# Notebook: a nanobody against the ribosomal silencing factor RsfS

The target presents a difficult mixed surface. Greasy side chains, several of them aromatic, lie exposed among arginines and a few acids. A binder has to cover the greasy part without burying a charge there, and must also offer acids to the arginines and bases to the acids. The target, bacterial RsfS, is known for binding the large ribosomal subunit and hindering its union with the small one. The binder is a nanobody, a single antibody domain that makes contact mainly through three loops, CDR1 to CDR3.

No binding was measured: the structures and the outcomes below were all computed by a structure prediction model.

Target, RsfS: MERASADPRSPFATPFQLAQRAAALSSDKKSADIVILDLRELSSVTDFFVICSGRSDIQVRAICDHVTQELKAEGVVPLATEGVERGRWALLDFGDVVVHVFQEGVRRVFDLERLWLQAPRWTYESGSVIETAPV

Starting nanobody: EVQLQASGGGLVQPGGSLRLSCAASGITVSDYIMSWYRQAPGKQREVVATIQPDGVAGYQDSVEGRFTISRDMAKNTVYLQMNSLKPEDTAVYFCNADRILGGDLDYWGQGTQVTVSS

Backbone model:
């Protein structure tokens, strides 16, 4: 069996690099409290969560649109998206990385980060990822 | 087949109390984030309370201190105790089970009506 051409490849060498890029893109739209969780030892479904917040449904939608559009331009499209139009809890599933964009109040109700207290984690601030201790 | 059966709604005076139940079958409630949502006429459905697999609860600001989410593992049932009810709590209440991944992984129950009026 033969193929006519080579499959395109992701421009990201590792899932962590994709997570970092998603965090940076969310920061471009002023998302707050950006956290990357390493789930590789804790979940078989995905490698990383990126979790961030917007202050309003409009900002949540803007963050999601920006992340999706810029990653698409870089050759990465989501497998699924949920909740973007409502802007309360949006989910962008890129396979190895899942991006969660919450409205601030909704983030506190779900407290998704608590499910993986042991996960290695980083915060994204001012263009850098900073490793932090598990809570 | 997964089924979430919400019940316990009704008409109550301001300041009153109700207890909603969500009986689950086809899943074990401790494997999911179990949530109560509500939807008032003409408004978006909003989350009011969650309980994580480890039993830790979270609440929307407007209900914290008045509502308590809990579960009975022997009955595989999630509850919402609603105290000090206000007219603005009037809504159809729904329970939800979510494994934290989006798409087709979450399950919804049918709604139960809560009406708070004099």
């Amino acid at each position: 069996m033969e193929r006519a051409s080579a499959d395109p490849r992701s421009p990201f060498a590792t899932p962590f690099q994709l997570a970092q890029r998603a965090a940076a893109l969310s920061s471009d739209k002023k998302s707050a409290d950006i956290v990357i969780l390493d789930l590789r030892e804790l979940s078989s479904v995905t490698d990383f969560f990126v979790i961030c917040s917007g202050r309003s449904d409009i900002q949540v939608r803007a963050i999601c649109d920006h992340v999706t559009q810029e990653l698409k331009a870089e050759g990465v499209v989501p497998l699924a998206t949920e909740g973007v139009e409502r802007g309360r809890w949006a989910l962008l599933d890129f396979g190895d990385v899942v991006v969660h964009v919450f409205q601030e109040g909704v983030r506190r109700v779900f407290d998704l980060e608590r499910l993986w207290l042991q996960a290695p984690r980083w915060t994204y601030e001012s263009g850098s990822v900073i490793e932090t201790a598990p809570v | 087949e997964v089924q979430l059966q919400a019940s316990g709604g009704g008409l109550v005076q301001p300041g009153g109390s109700l207890r909603l139940s969500c009986a689950a079958s086809g899943i074990t409630v401790s494997d999911y984030i179990m949530s109560w949502y509500r939807q008032a006429p003409g408004k978006q459905r909003e989350v009011v309370a969650t309980i994580q697999p480890d039993g830790v609860a979270g609440y929307q600001d407007s209900v914290e201190g008045r509502f308590t989410i809990s579960r009975d593992m022997a009955k595989n049932t999630v509850y919402l105790q609603m105290n000090s009810l206000k007219p603005e709590d009037t809504a159809v209440y729904f329970c939800n089970a979510d494994r934290i991944l989006g798409g087709d992984l979450d399950y919804w129950g049918q709604g139960t009506q809560v009406t708070v009026s004099s």

Residues are numbered sequentially along each chain shown, not by an antibody scheme. In the starting model, binder I33 (CDR1) and T50 (CDR2) met target F110, while binder I100 and L101 (CDR3) covered target F49. Binder D54 and D61 formed salt bridges with target R114 and R108. Each design below was compared with the parent sequence, meaning the best one so far.

## 1. G102R

The first design carried the substitution G102R in CDR3. The predicted effect was neutral, and the parent sequence stayed as it was. G102 had only grazed target L91. R102 formed a salt bridge with target D93, and its side chain hydrogen-bonded to the backbone of V45 and G95. Elsewhere, however, binder I100 lost its packing on L115 and L101 its packing on F49. The polar gains were perhaps offset by these greasy losses.

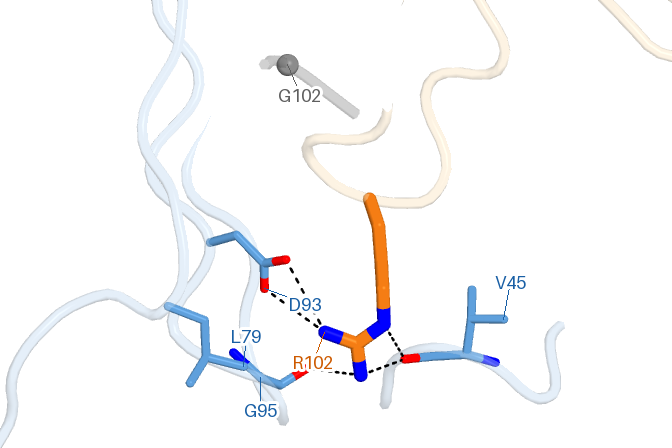
Close-up of G102R, with the old binder laid onto the new pose: old side chain gray, new one orange, target residues V45, L79, D93 and G95 blue. Here and below, any dashes link polar atoms that lie close in one sampled model; the text counts only contacts that most of the models share.

## 2. L101M and G103D

This design combined two CDR3 substitutions, L101M and G103D. It was far less likely to bind than the parent sequence, by the model, and neither change was kept. L101 had packed against target V45 and F49, while G103 had no steady partner. The model gave no trustworthy placement for either new side chain, so there were no new contacts to reason from. Because the changes came together, the blame cannot be divided between them.

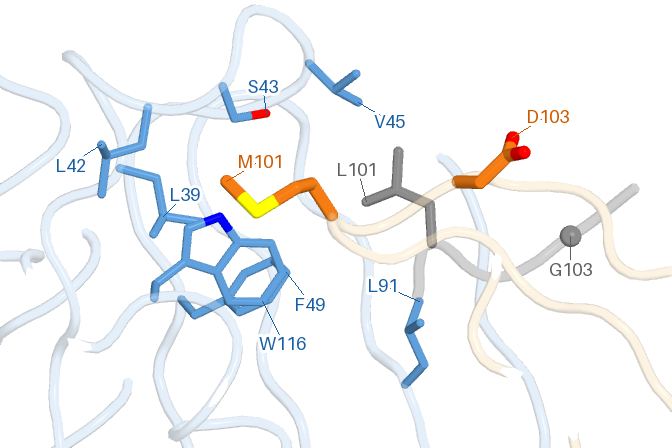
Close-up of L101M and G103D, with the variant laid onto the earlier design's pose and target residues L39, L42, S43, V45, F49, L91 and W116 drawn.

## 3. G103L and D104R

Two neighbours in CDR3 changed here, G103L and D104R. The design outperformed the parent sequence in silico, and both substitutions were carried forward. Neither original residue had held a steady contact. L103 now packed against target V45 and V98, whereas R104 came only marginally close to A80. Binder I100 lost its contact with W116. The pair added greasy surface and replaced an acid with a base near target E82 and D93, which may have helped, but the share owed to each change is unknown.

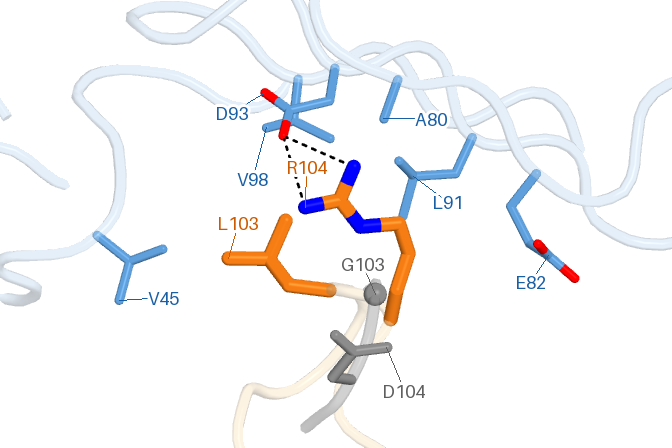
Close-up of G103L and D104R, with the old binder laid onto the new pose and target residues V45, A80, E82, L91, D93 and V98 drawn.

## 4. Q52R

The substitution was Q52R, in CDR2. The predicted effect was strongly negative, so Q52 was retained. The side chain of Q52 had hydrogen-bonded to the backbone of target F110 and D111 and also to R114, while packing on L115. R52 kept only the bond to the D111 backbone and sat near R114, another positive charge. The salt bridge between binder D54 and R114 disappeared, as did binder P53's packing on L115 and L103's on V98. Repulsion between the two arginines is a likely contributor.

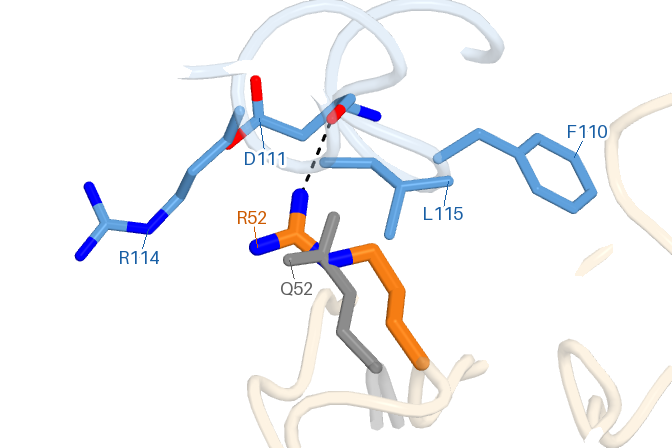
Close-up of Q52R, with target residues F110, D111, R114 and L115 drawn.

## 5. R104K

This design exchanged one base for another in CDR3, R104K. It underperformed the parent sequence in silico, and R104 stayed. The arginine had made slight contact with target A80; the lysine made equally slight contact with E82 and L91. The positive charge was preserved, and such faint contacts do not explain the drop.

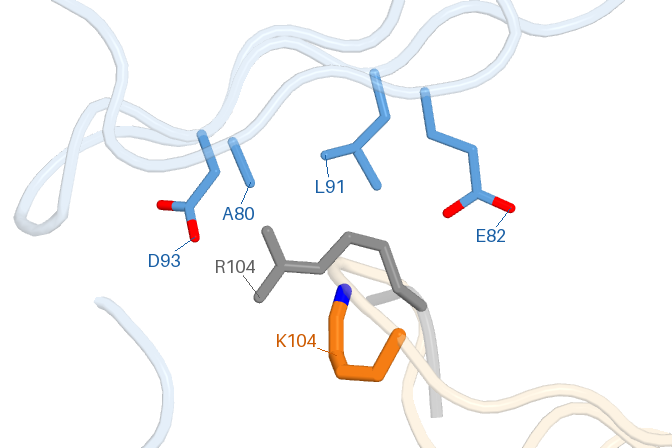
Close-up of R104K, with target residues A80, E82, L91 and D93 drawn.

## 6. I33R

In CDR1, I33R replaced a greasy side chain with a charged one. The design was far less likely to bind, by the model, and the parent sequence was unchanged. I33 had packed on target L115. No reliable position was predicted for R33, so its new surroundings cannot be described. A plausible reason is that a full charge is poorly suited to a spot lined by greasy residues.

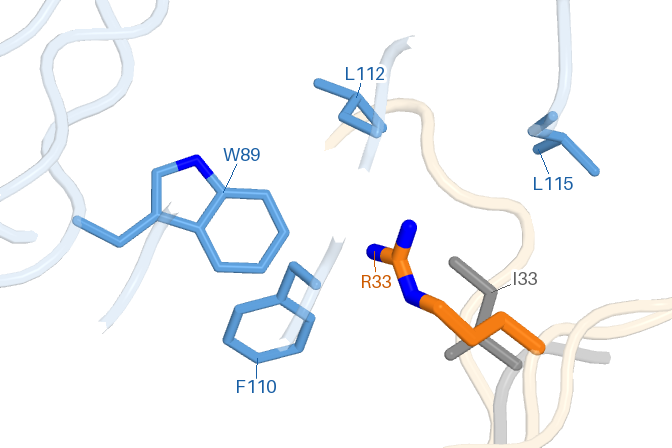
Close-up of I33R, with target residues W89, F110, L112 and L115 drawn.

## 7. L103Q

L103Q put a polar side chain at a CDR3 position that had recently become leucine. By the model, the design was about as likely to bind as its parent, and L103 was kept. Leucine's packing on target V45 and V98 gave way to light touches on L91 and D93. Next door, binder R104 gained a salt bridge with E82 and packing on W89. Against that, binder I33 and Q52 both lost contact with L115, and L101 lost W116. These gains and losses may have roughly cancelled.

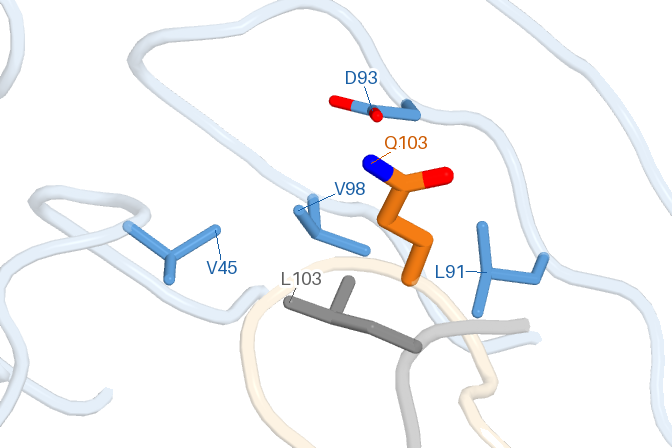
Close-up of L103Q, with target residues V45, L91, D93 and V98 drawn.

## 8. I100L

I100L swapped two greasy side chains of equal size in CDR3. The predicted effect was neutral, and I100 remained. In the parent model at this stage, I100 had no steady target contact; L100 just reached L115 and W116. With size and character so similar, little difference would be expected.

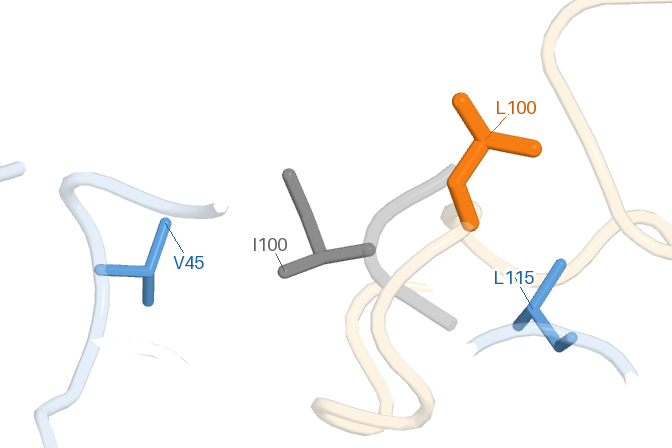
Close-up of I100L, with target residues V45 and L115 drawn.

## 9. V56F

The CDR2 substitution V56F enlarged a greasy side chain. This design was more likely to bind than its parent, by the model, and F56 was carried forward. Both V56 and F56 packed on target R114, so the partner did not change. Binder L103 lost its packing on V98. The larger side chain probably offered more surface to the long arginine.

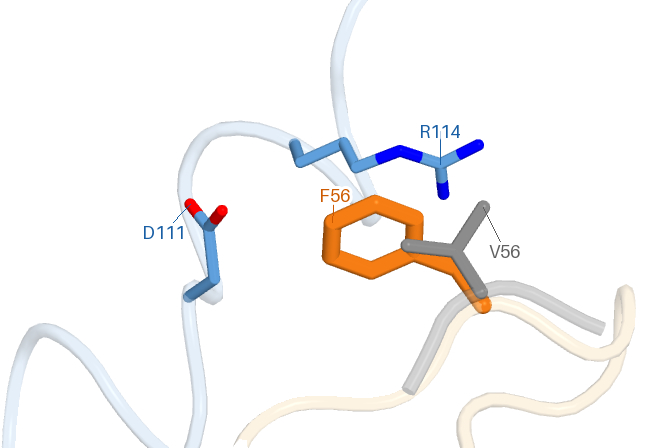
Close-up of V56F, with target residues D111 and R114 drawn.

## 10. D54Y

D54Y exchanged an acid in CDR2 for a neutral aromatic residue. The predicted effect was negative, and D54 was kept. Its salt bridge with target R114 was gone, and Y54 offered only a slight touch on L115 in return. The hydrogen bond from binder Q52 to R114 was lost as well. Losing the negative charge opposite an arginine is the likeliest reason for the decline.

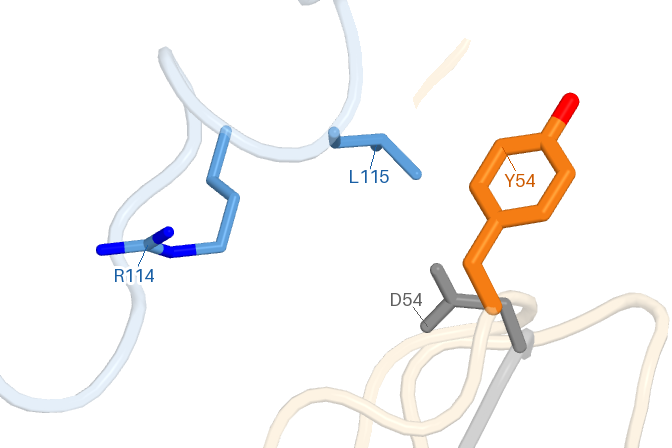
Close-up of D54Y, with target residues R114 and L115 drawn.

## 11. A57T

A57T made a small CDR2 side chain slightly larger and more polar. The design underperformed its parent in silico, and A57 stayed. Neither alanine nor threonine had a steady target contact. The one recorded loss was distant, binder L103's packing on target D93. The contacts do not account for the result.

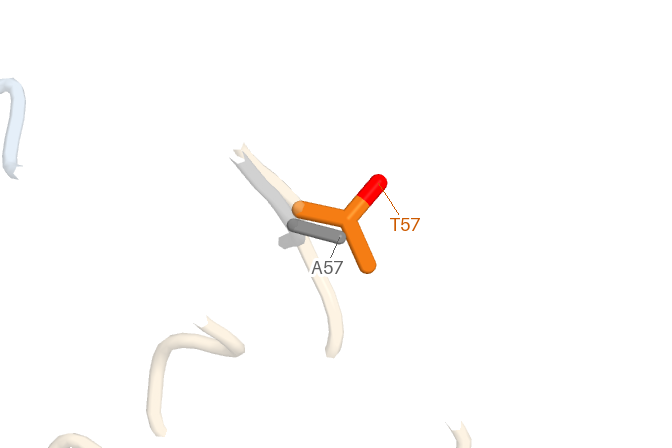
Close-up of A57T, with no target residue close enough to be drawn.

## 12. D98L

D98L replaced an acid near the start of CDR3 with a greasy residue. The predicted effect was positive, and L98 joined the parent sequence. D98 had packed on target W89; L98 packed on both W89 and F110. Binder F56 also gained contact with D111, L103 gained contact with E82, and the backbone of R104 hydrogen-bonded to E82. Binder P53 lost L115. An uncharged leucine probably suits two aromatic neighbours better than an acid does.

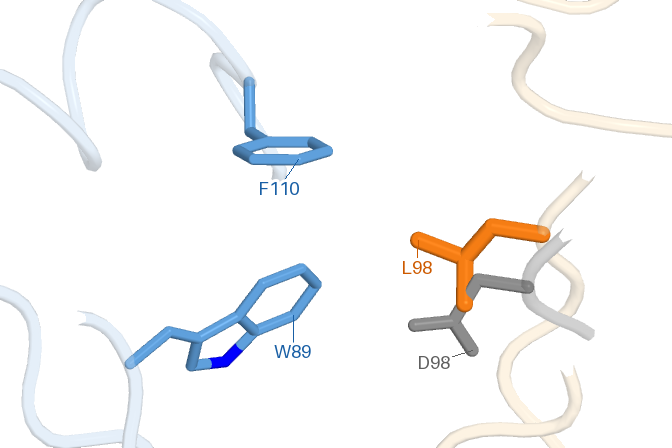
Close-up of D98L, with target residues W89 and F110 drawn.

## 13. T50W

T50W put a very large aromatic side chain in place of a small polar one in CDR2. The design fell far behind its parent in silico, and T50 was retained. The threonine side chain had hydrogen-bonded to the backbone of target V109 while packing on V109 and F110. The model could not place W50 with confidence. Tryptophan may simply be too bulky here, and it cannot be assumed to replace threonine's hydrogen bond.

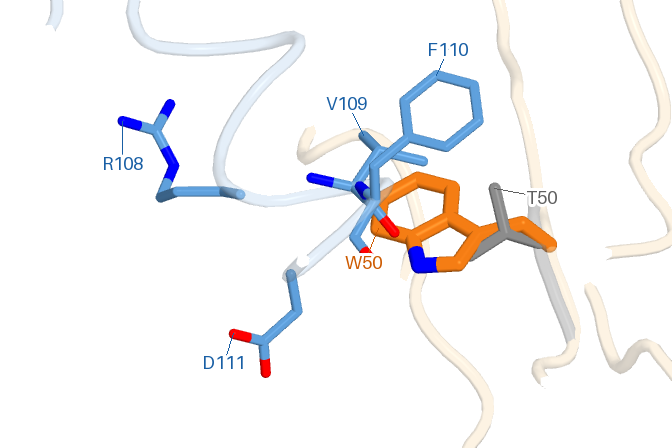
Close-up of T50W, with the variant laid onto the earlier design's pose and target residues R108, V109, F110 and D111 drawn.

## 14. F56K

F56K returned to the CDR2 position that had changed from valine to phenylalanine. The predicted effect was neutral, and F56 was kept. Phenylalanine had packed on target D111 and R114. Lysine formed a salt bridge with D111 and still packed on R114, though it brought a like charge close to that arginine. Binder P53 regained L115, and D54 packed on R114. Attraction to the acid may have balanced repulsion from the base.

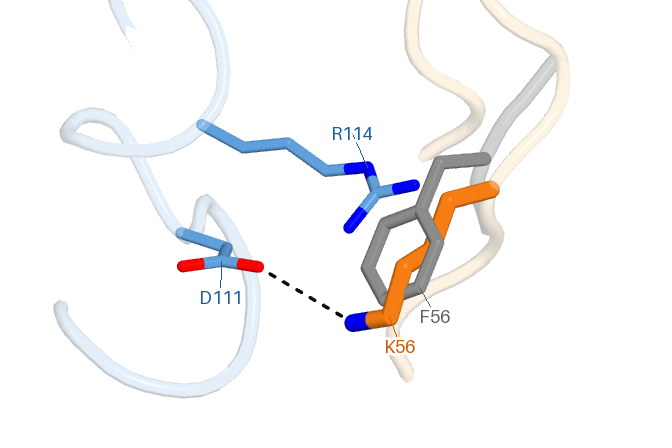
Close-up of F56K, with target residues D111 and R114 drawn.

## 15. Y59F

Y59F removed a single hydroxyl group in CDR2. The design was about as likely to bind as its parent, by the model, and Y59 remained. Both side chains only skimmed target V109. The hydroxyl had no recorded contact to lose, which fits the lack of change.

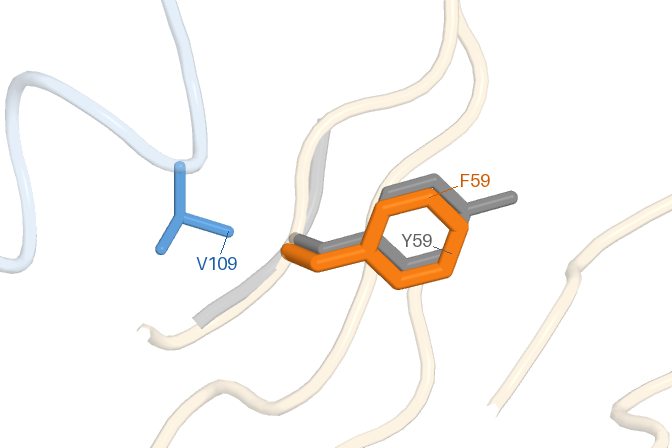
Close-up of Y59F, with target residue V109 drawn.

## 16. F56Y and I100R

This design joined F56Y in CDR2 with I100R in CDR3. It was less likely to bind than its parent, by the model, and neither substitution was kept. Y56 held on to target R114 but lost D111. I100 had packed on W89 and L112, while R100 only brushed L115 and W116. Binder L98 lost F110, L103 lost E82, and the R104 backbone lost its hydrogen bond to E82; P53 gained L115. Placing a charge where isoleucine had met greasy residues may have hurt, but the pair leaves the cause unsettled.

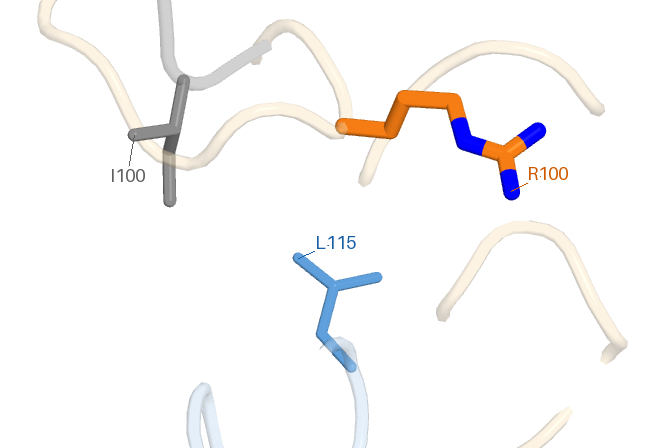
Close-up of I100R, with the old binder laid onto the new pose and target residue L115 drawn.

## 17. G102R

G102R, neutral in the starting nanobody, was made again in a parent sequence that now held F56, L98, L103 and R104. This time the design outperformed its parent in silico, and R102 was carried forward. G102 had lightly touched target V45, L91 and V98. R102 formed a salt bridge with D93, hydrogen-bonded through its side chain to the V45 backbone, and packed on V45, T46, D93, G95 and V98. The opposite charges suit each other, and here no contacts were recorded as lost elsewhere, which may be why the gain now showed.

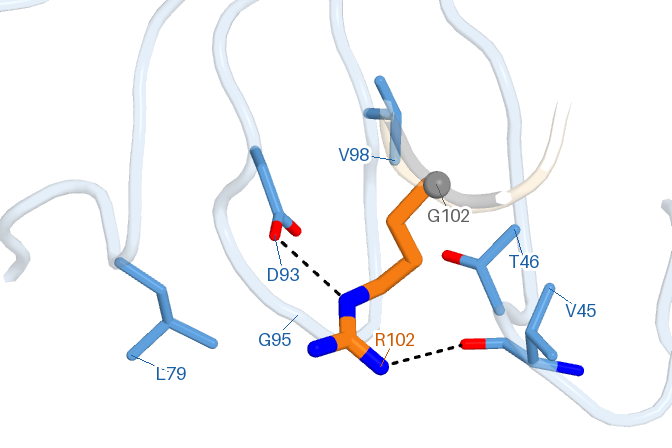
Close-up of G102R, with target residues V45, T46, L79, D93, G95 and V98 drawn.

## 18. S35Y and G58L

Two small residues grew in this design, S35Y in CDR1 and G58L in CDR2. The predicted effect was strongly negative, and both were dropped. S35 and G58 had barely met target F110 and V109; Y35 and L58 packed firmly on them. Yet binder V47 lost V109, R102 lost T46 and V98, and binder R45 came near target R86, a like charge. The added bulk may have disturbed its surroundings, but the two changes cannot be separated.

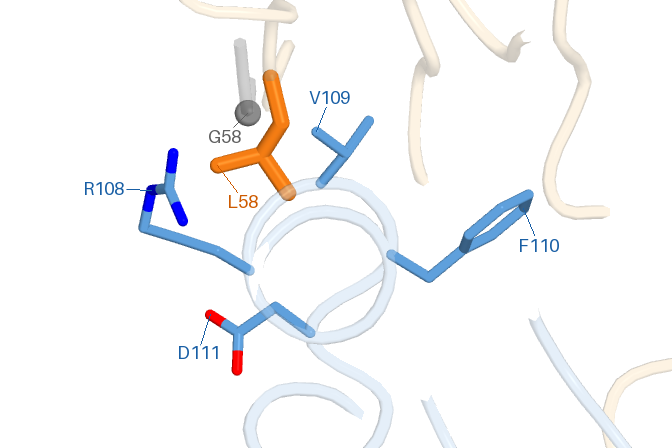
Close-up of G58L, with target residues R108, V109, F110 and D111 drawn.

## The final design

The best design was the one reached with the second G102R. It differs from the starting nanobody by V56F, D98L, G102R, G103L and D104R, and the model rates it far more likely to bind.

Final nanobody: EVQLQASGGGLVQPGGSLRLSCAASGITVSDYIMSWYRQAPGKQREVVATIQPDGFAGYQDSVEGRFTISRDMAKNTVYLQMNSLKPEDTAVYFCNALRILRLRLDYWGQGTQVTVSS

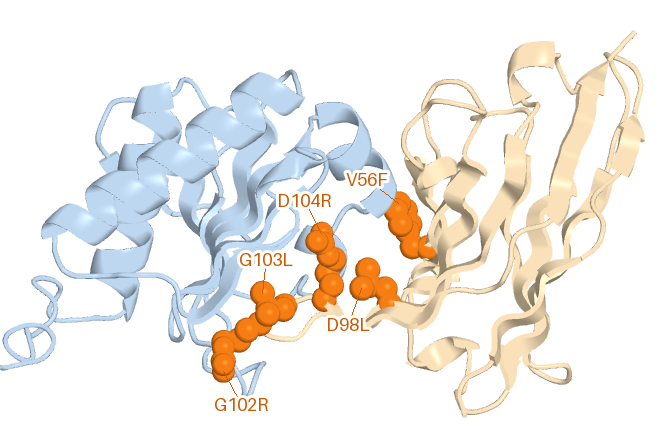
The whole final complex, with the target pale blue, the binder pale orange and the side chains that differ from the start shown as orange spheres.

## What this target wants from a binder

The predictions favor a greasy centre with charges matched around it. Binder position 33 should stay greasy, since arginine there was strongly disfavored. Position 98 favors leucine over aspartate against target W89 and F110. At position 100, isoleucine and leucine were equivalent; arginine looked poor, but only in a pair.

Around that centre, the predictions favor an acid at position 54 for target R114, and D61 pairs with R108, although no change was tried there. Position 52 favors glutamine, which can hydrogen-bond without adding positive charge beside R114. Position 56 favors phenylalanine over valine, with lysine about equal; tyrosine was tried only alongside another change.

In CDR3, arginine at 102 suits target D93, though its benefit depended on the rest of the sequence. Arginine at 104 was favored over lysine and, in the final model, pairs with E82. Position 103 tolerates leucine or glutamine; aspartate appeared only in a failed pair.

Crowding is the other thing to avoid. Position 50 favors small threonine over tryptophan, position 57 favors alanine over threonine for no clear reason, and enlarging 35 and 58 together was strongly disfavored despite the added contact. On this surface, the predictions reward matching side chains to their neighbours more than simply adding contacts.